Researcher: The target is ribonuclease P protein component 4 from a Candidatus Woesearchaeota archaeon.

Target sequence: MARRNFDIKGIAKERIMELFKEAEKQFDKHSERSKQYVKISLRLAAKSGIRMPKEIRRSYCRNCKSYLVSGKNSKIRTRKGKLVVSCLVCGSHRRMILKPKV

Starting nanobody, numbered sequentially: QVQLVESGGGLVQAGGSLRLSCAASERNFDILARGWFRQAPGKEREFVAAIRLIGGSTDYADSVKGRFTISRDNNKNTISLQMNSLKPEDTAVYYCAAKPRLFSVRGEEYYDHWGQGTQVTVSS

In silico complex, binder last:
Amino acid sequence: MARRNFDIKGIAKERIMELFKEAEKQFDKHSERSKQYVKISLRLAAKSGIRMPKEIRRSYCRNCKSYLVSGKNSKIRTRKGKLVVSCLVCGSHRRMILKPKV
Amino acid sequence: QVQLVESGGGLVQAGGSLRLSCAASERNFDILARGWFRQAPGKEREFVAAIRLIGGSTDYADSVKGRFTISRDNNKNTISLQMNSLKPEDTAVYYCAAKPRLFSVRGEEYYDHWGQGTQVTVSS
Repeated sequence: MARRNFDIKGIAKERIMELFKEAEKQFDKHSERSKQYVKISLRLAAKSGIRMPKEIRRSYCRNCKSYLVSGKNSKIRTRKGKLVVSCLVCGSHRRMILKPKV
Repeated sequence: QVQLVESGGGLVQAGGSLRLSCAASERNFDILARGWFRQAPGKEREFVAAIRLIGGSTDYADSVKGRFTISRDNNKNTISLQMNSLKPEDTAVYYCAAKPRLFSVRGEEYYDHWGQGTQVTVSS
């Protein structure tokens, strides 16, 4: 048996969530470290063949890779049934389907 | 700009229960976690409970774990705090709060929006 565990995707998800927890912790004083954690997480997701976990999809910019905190360096608004996340660092916008209220 | 309004406070005997509610003025997709804090007279405000709005995980202060339950109602603009087995030391003004950050839910410094508070008094 190879020394690598079979649940590589689950391990990758857990590591990505841990990296984003660190990115959040470092945001106020060490924003470059937060960006590095986002970059590492994106590489790990690609290597592991997983999508970024849904919990953190609003917390980084796909264009400039900055860690995002709404009201500080990003803005989230609704438009015609879609959620629009604007990165105030690079000016890019990301549109997502707004789920209806249950 | 989200506005938060607490309700459900009051006077209850020790061992009793209360349910607090916190309504948000609108569904705000900026907000990733909501929580409850409390402040007794002459003391610093302390963390009580939080719920993450994506994923649904919760966190509780040790002093309330097993007695208090934070939940999100079906309309998702209101969170509640069910407080059971109340003790006189639970007497405080309870504040709901909201934050645009997912993970660090215990530090009050991470919460950007606060309600005006509701008084909970537990008599012996």

Modeller: All structures and effects on binding here are computational predictions, with no experimental measurements behind them.

Researcher: Briefly, what does L102F do to binding?

Modeller: It is predicted to impair it severely. In CDR3, the binder's L102 rests against target E55 and hydrogen-bonds through its backbone to target E24. With phenylalanine, no reliable binding pose emerges, which the old contacts don't explain. The starting design remains the running best.

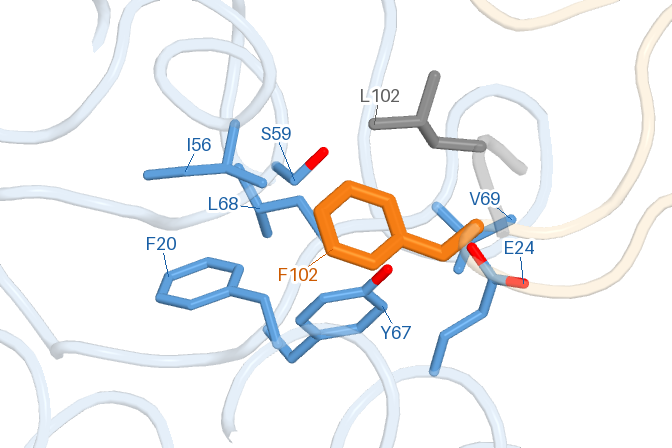
L102F laid onto the earlier pose near target F20, E24, I56 and V69, with the old side chain gray, the new one orange and target residues blue. Throughout, dashed lines are the polar contacts of just the one model drawn; the description keeps to bonds found in a majority of the models.

Researcher: Your verdict on R101Y: tighter, looser or the same?

Modeller: Much looser, by prediction. The binder's R101, also in CDR3, lies against target E24 and V69 and forms a salt bridge with D28, though it sits near the like charge of K72. The tyrosine variant has no dependable pose. This design may rely on that bridge to D28.

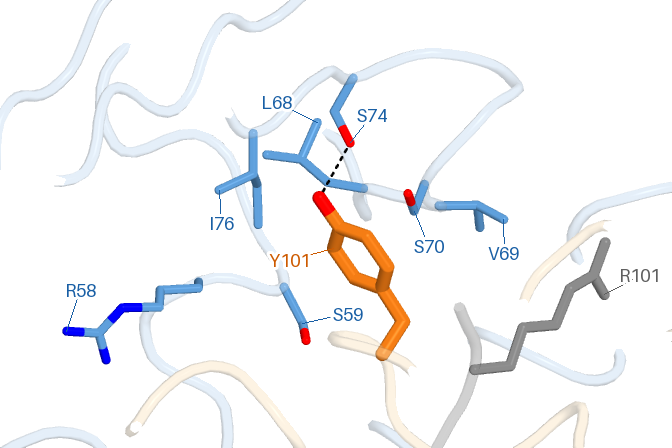
R101Y with target R58, S59, V69 and S70.

Researcher: Is R101Q+F103Y a worse binder than the running best?

Modeller: Yes, it is modelled as far worse, with no clear placement. Glutamine gives up the charge at 101, while tyrosine adds a hydroxyl to the binder's F103, which nestles among target M17, F20, K21, E24 and I56. Either could be responsible.

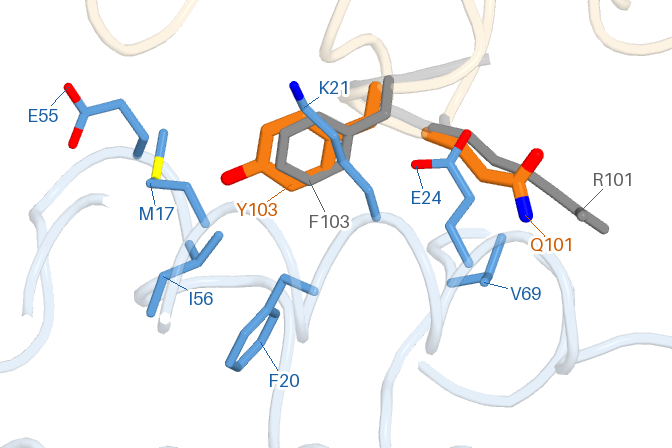
R101Q+F103Y with target M17, F20, E24, I56 and V69.

Researcher: Where does L32Y+R101D stand relative to the running best?

Modeller: Far behind in the predictions, and its pose is uncertain. The binder's L32, in CDR1, only grazes target S59. Aspartate at 101 would bring negative charge toward target E24 and D28, a plausible problem, but the bulkier tyrosine at 32 could also contribute.

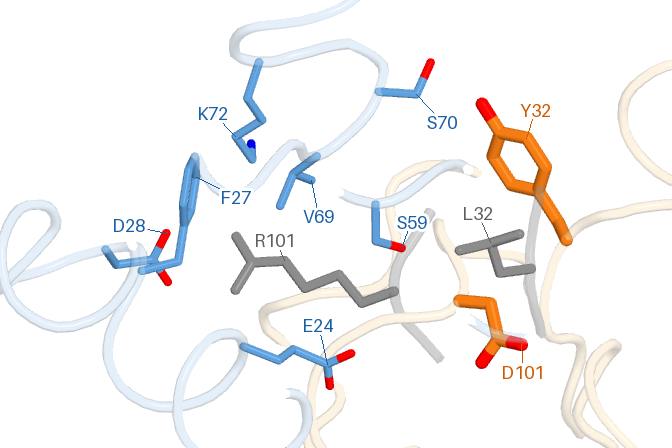
L32Y+R101D laid onto the earlier pose, with target E24, D28, S59 and K72.

Researcher: Is Y110R likely to hurt the interaction?

Modeller: No, predicted binding stays about the same. The binder's Y110, in CDR3, hardly reaches target D28, whereas arginine forms a salt bridge with it. An exposed ion pair may only repay the cost of displacing water. The replacement is not kept.

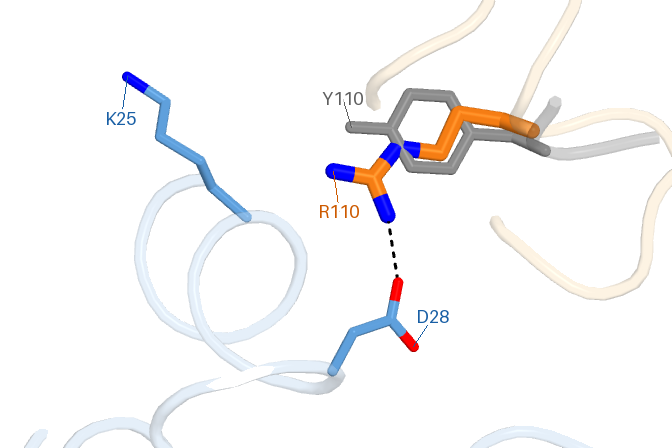
Y110R with target K25 and D28.

Researcher: Would binding be better or worse after F29P+F103Y?

Modeller: Worse, the predictions say, with no trustworthy pose. In CDR1, the binder's F29 sits against target T78, L83 and L98, and makes a backbone hydrogen bond with R58. Proline removes the aromatic ring and constrains the backbone, but F103 changes too, so the blame can't be divided.

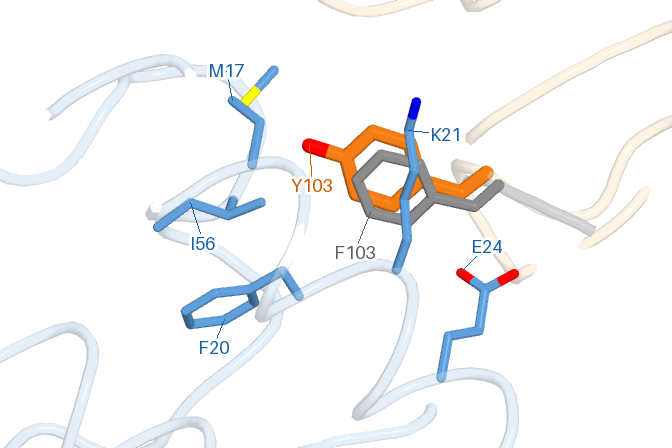
F103Y with target M17, F20, K21, E24 and I56.

Researcher: In short, what is the effect of Y110R+D112N?

Modeller: It improves predicted binding, and this variant becomes the running best. The binder's R110 again pairs with target D28, while position 112 in CDR3 has no lasting target contact before or after. Since Y110R alone was neutral, D112N makes the difference in this pairing. Removing a negative charge may free the arginine or steady the loop, though the contacts don't show how.

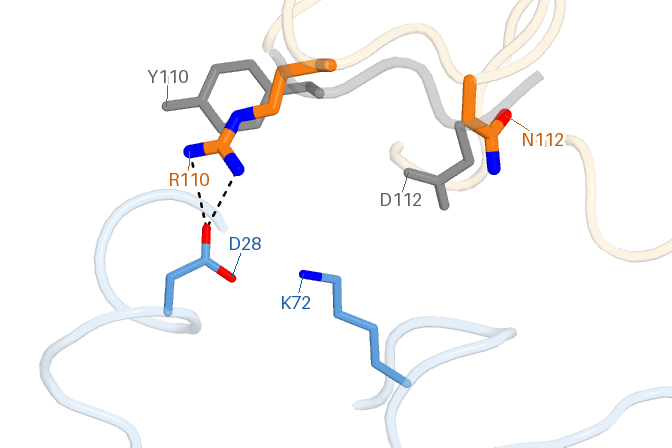
Y110R+D112N with target D28 and K72.

Researcher: Tighter, looser or unchanged with I54G+R101G?

Modeller: Looser, as computed. The binder's I54, in CDR2, lies against target K54, E55 and R58, but glycine only brushes E55. Glycine at 101 keeps just a faint touch on target E24, and the binder's S104 loses its hydrogen bonds to that residue. Elsewhere, binder K99 gains a salt bridge with E24 and P100 settles against target V69, apparently too little to offset two missing side chains.

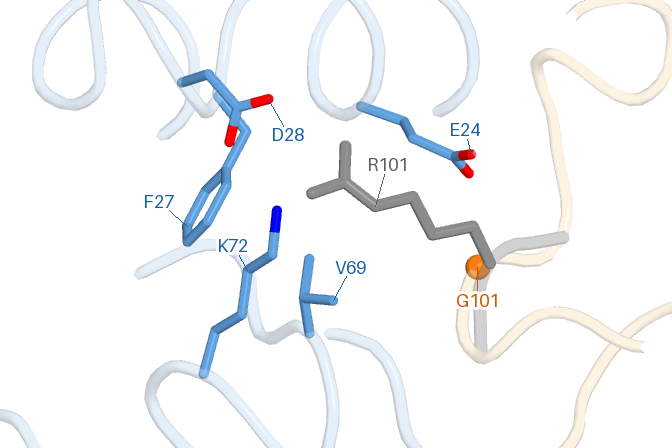
R101G with target E24, F27, D28, V69 and K72.

Researcher: Does L102F, made on this running best, give a worse binder?

Modeller: No, it is predicted to bind better, and it is carried forward. The binder's F102 keeps the backbone hydrogen bond to target E24 and the contact with E55, while S104 loses one hydrogen bond to E24. Those contacts don't explain the gain. The same replacement fared badly in the starting design, so its value seems to depend on Y110R+D112N being present.

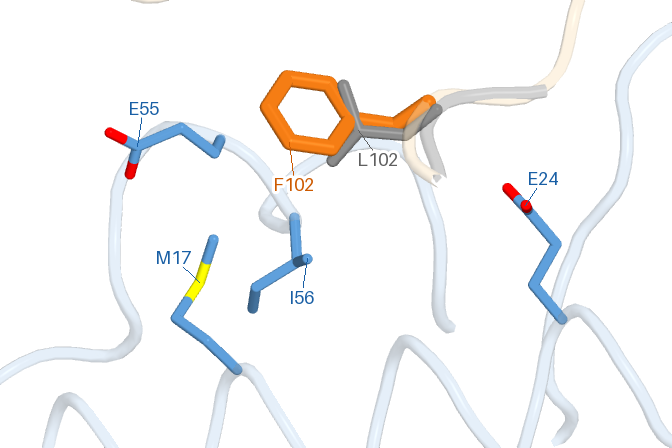
L102F with target M17, E24, E55 and I56.

Researcher: And where does R101Y now stand against the running best?

Modeller: Ahead, by prediction, so it is kept too. The binder's Y101 still lies against target E24 and V69. It gives up the salt bridge with D28, but a hydrogen bond to target K72 replaces the clash of like charges. Binder P100 gains contact with V69, and R110 gains a hydrogen bond to the E24 backbone. I infer that with R110 serving D28, position 101 no longer needs the charge it seemed to need at the start.

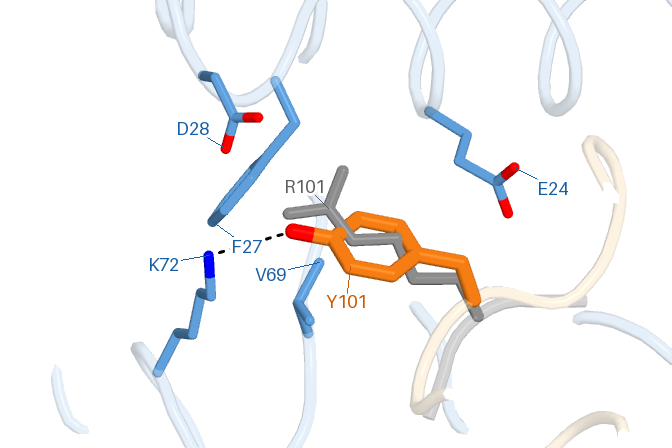
R101Y with target E24, F27, D28, V69 and K72.

Researcher: Is F103Y alone likely to harm the interaction?

Modeller: Yes, the predicted harm is large. The binder's Y103 keeps most of the old contacts and adds a hydrogen bond to the backbone of target M17, but no longer reaches I56. The framework's K76 also loses contact with target K101. This largely greasy pocket probably accommodates a hydroxyl poorly, which fits both earlier variants containing F103Y.

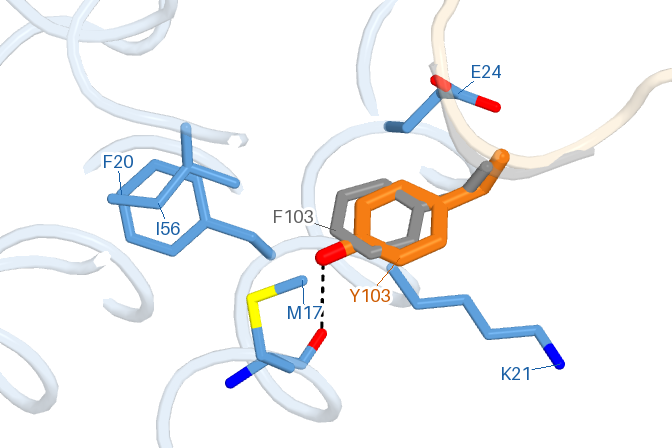
F103Y with target M17, F20, K21, E24 and I56.

Researcher: Better or worse after Y101D?

Modeller: Much worse in the model, with no settled pose. Aspartate removes the binder's ring from target E24 and V69. It might in principle attract target K72, but the acidic E24 and D28 are close by and probably repel it.

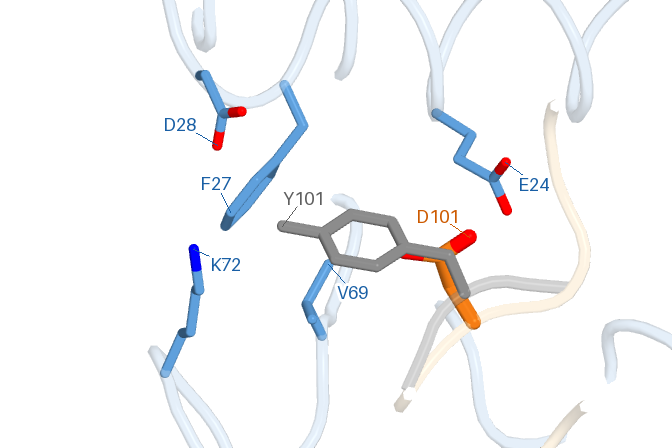
Y101D laid onto the earlier pose, with target E24, D28, V69 and K72.

Researcher: Briefly, I54Y and binding?

Modeller: It sharply impairs predicted binding. The binder's Y54 still touches target E55 and R58, and even hydrogen-bonds to R58, but it loses target K54. Binder K76 also parts from target K101. The long ring may fit less well than compact isoleucine, and a new hydrogen bond doesn't compensate.

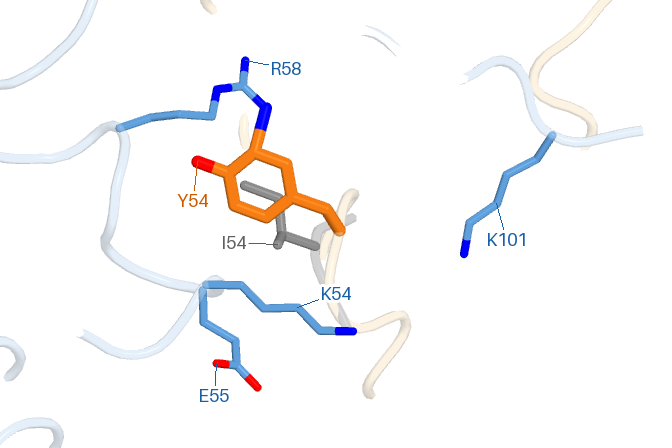
I54Y with target K54, E55, R58 and K101.

Researcher: What is the verdict on L53P?

Modeller: Far looser, according to the predictions, with no reliable pose. The binder's L53 has no persistent contact with the target, so the effect is presumably indirect. Proline restricts the backbone and could distort CDR2 right beside I54.

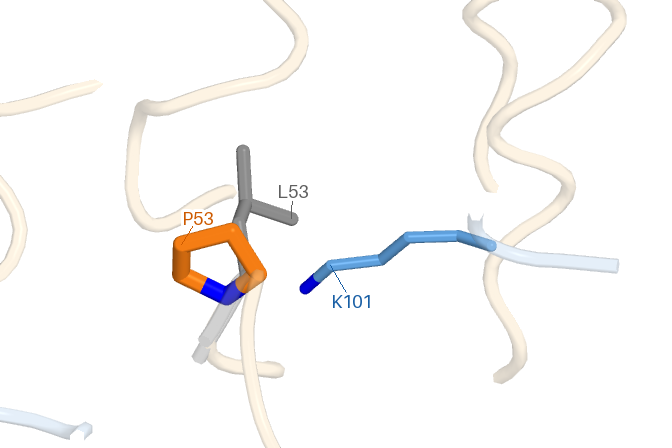
L53P laid onto the earlier pose, with target K101.

Researcher: Is D30H+R110H a poorer binder than the running best?

Modeller: Yes, it is expected to bind worse. In CDR1, histidine keeps the contact and hydrogen bond that the binder's D30 makes with target S70, and adds packing on I76 and a bond to its backbone. At 110, however, arginine's salt bridges with target E24 and D28 and its bond to the E24 backbone give way to a faint touch on D28. Shorter, mostly neutral histidine at 110 is the likelier cause, though neither replacement is isolated.

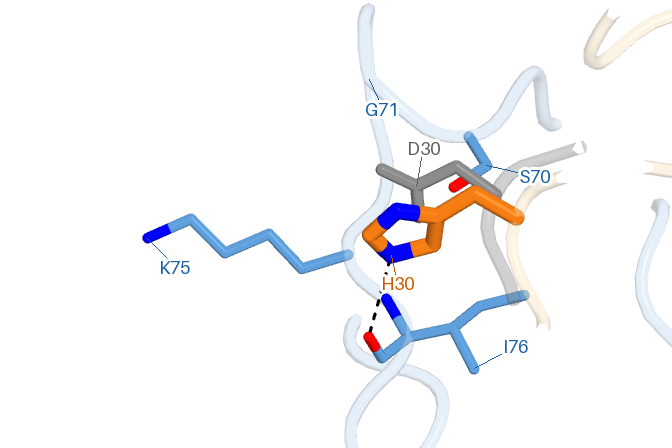
D30H with target S70, G71, K75 and I76.

Researcher: How does Y101F+R110Y compare with the running best?

Modeller: It falls far behind in the predictions and has no convincing pose. Phenylalanine lacks the hydroxyl that bonds to target K72, and tyrosine at 110 cannot form salt bridges with target E24 and D28. Their shares are unknown, but as with R101Y in the starting design, the binder has no arginine at either position.

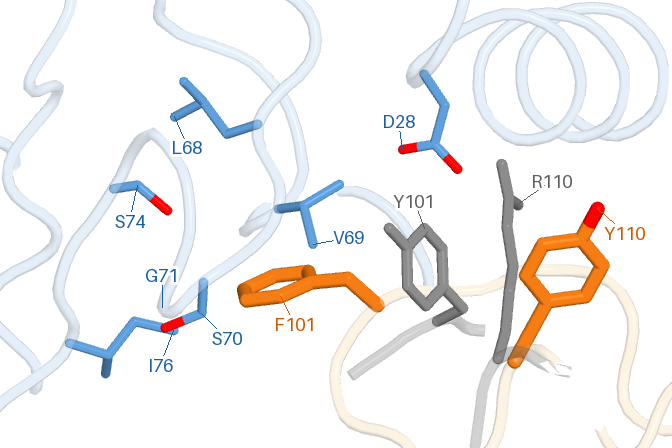
Y101F+R110Y laid onto the earlier pose, with target D28, V69, S70 and I76.

Researcher: Should F103M be expected to hurt?

Modeller: Yes, badly, and the model finds no dependable placement. Methionine is hydrophobic but flexible, and lacks the flat ring that the binder's F103 sets among target M17, F20, K21, E24 and I56. Taken with F103Y, this suggests that the pocket selects for shape as well as greasiness.

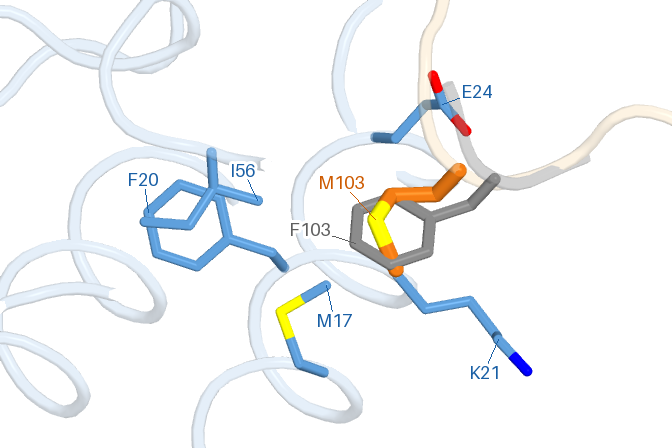
F103M with target M17, F20, K21, E24 and I56.

Researcher: Would D30Y+L32I bind better or worse?

Modeller: Far worse, as modelled, with the pose left uncertain. Tyrosine puts a large ring where the binder's D30 hydrogen-bonds to target S70, and isoleucine adds branching near the backbone where L32 skims target S59. Either might disturb CDR1.

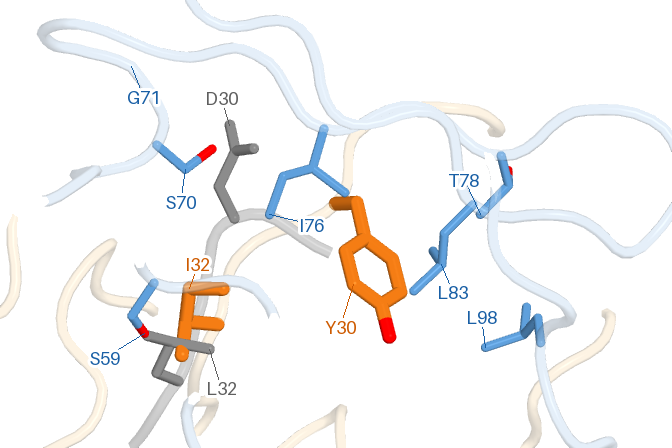
D30Y+L32I with target S59, S70, I76 and L83.

Researcher: In brief, what does I54P do?

Modeller: It impairs predicted binding. The binder's P54 keeps target E55 but loses K54 and R58, and framework K76 loses its contact with target K101. Like glycine and tyrosine here, proline fails to cover all three residues that isoleucine does, which may explain the decline.

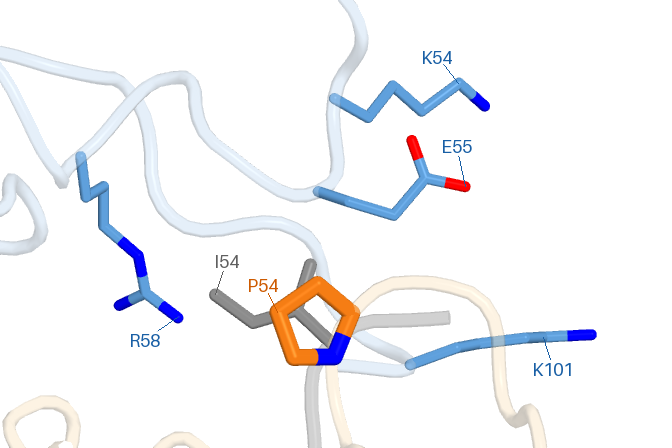
I54P with target K54, E55, R58 and K101.

Researcher: Which design is best overall?

Modeller: The one carrying R101Y+L102F+Y110R+D112N, all in CDR3. It is predicted to bind far better than the starting design, and its interface is modelled with confidence.

Final sequence: QVQLVESGGGLVQAGGSLRLSCAASERNFDILARGWFRQAPGKEREFVAAIRLIGGSTDYADSVKGRFTISRDNNKNTISLQMNSLKPEDTAVYYCAAKPYFFSVRGEERYNHWGQGTQVTVSS

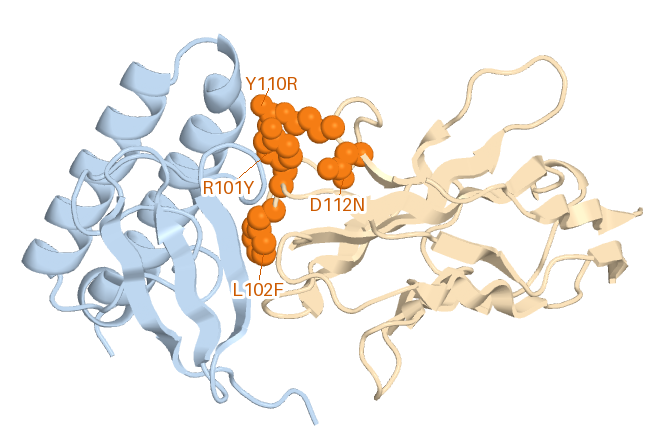
The whole final complex, with the target pale blue, the binder pale orange and the side chains that differ from the start as orange spheres.

Researcher: So what does this target want from a binder?

Modeller: The predictions favor a CDR3 gathered around target E24, which hydrogen-bonds to the binder's backbone at 102, 103 and 104. They favor phenylalanine at 103 for the pocket by target M17, F20 and I56, and arginine at 110 for the acidic E24 and D28, accompanied by asparagine at 112. With those in place, phenylalanine suits 102, against target E55, and tyrosine then suits 101, lying on target V69 and bonding to K72.

Outside CDR3, they favor keeping the binder's compact, hydrophobic I54 against target K54, E55 and R58. Binder F29 covers target I76, T78, L83 and L98, and D30 bonds to S70, although neither was changed alone.

The predictions disfavor tyrosine or methionine at 103, aspartate at 101, proline at 53 or 54, tyrosine at 54, and leaving target D28 without an arginine partner. They also caution against choosing a replacement just for an added hydrogen bond, or judging it apart from the rest of its loop.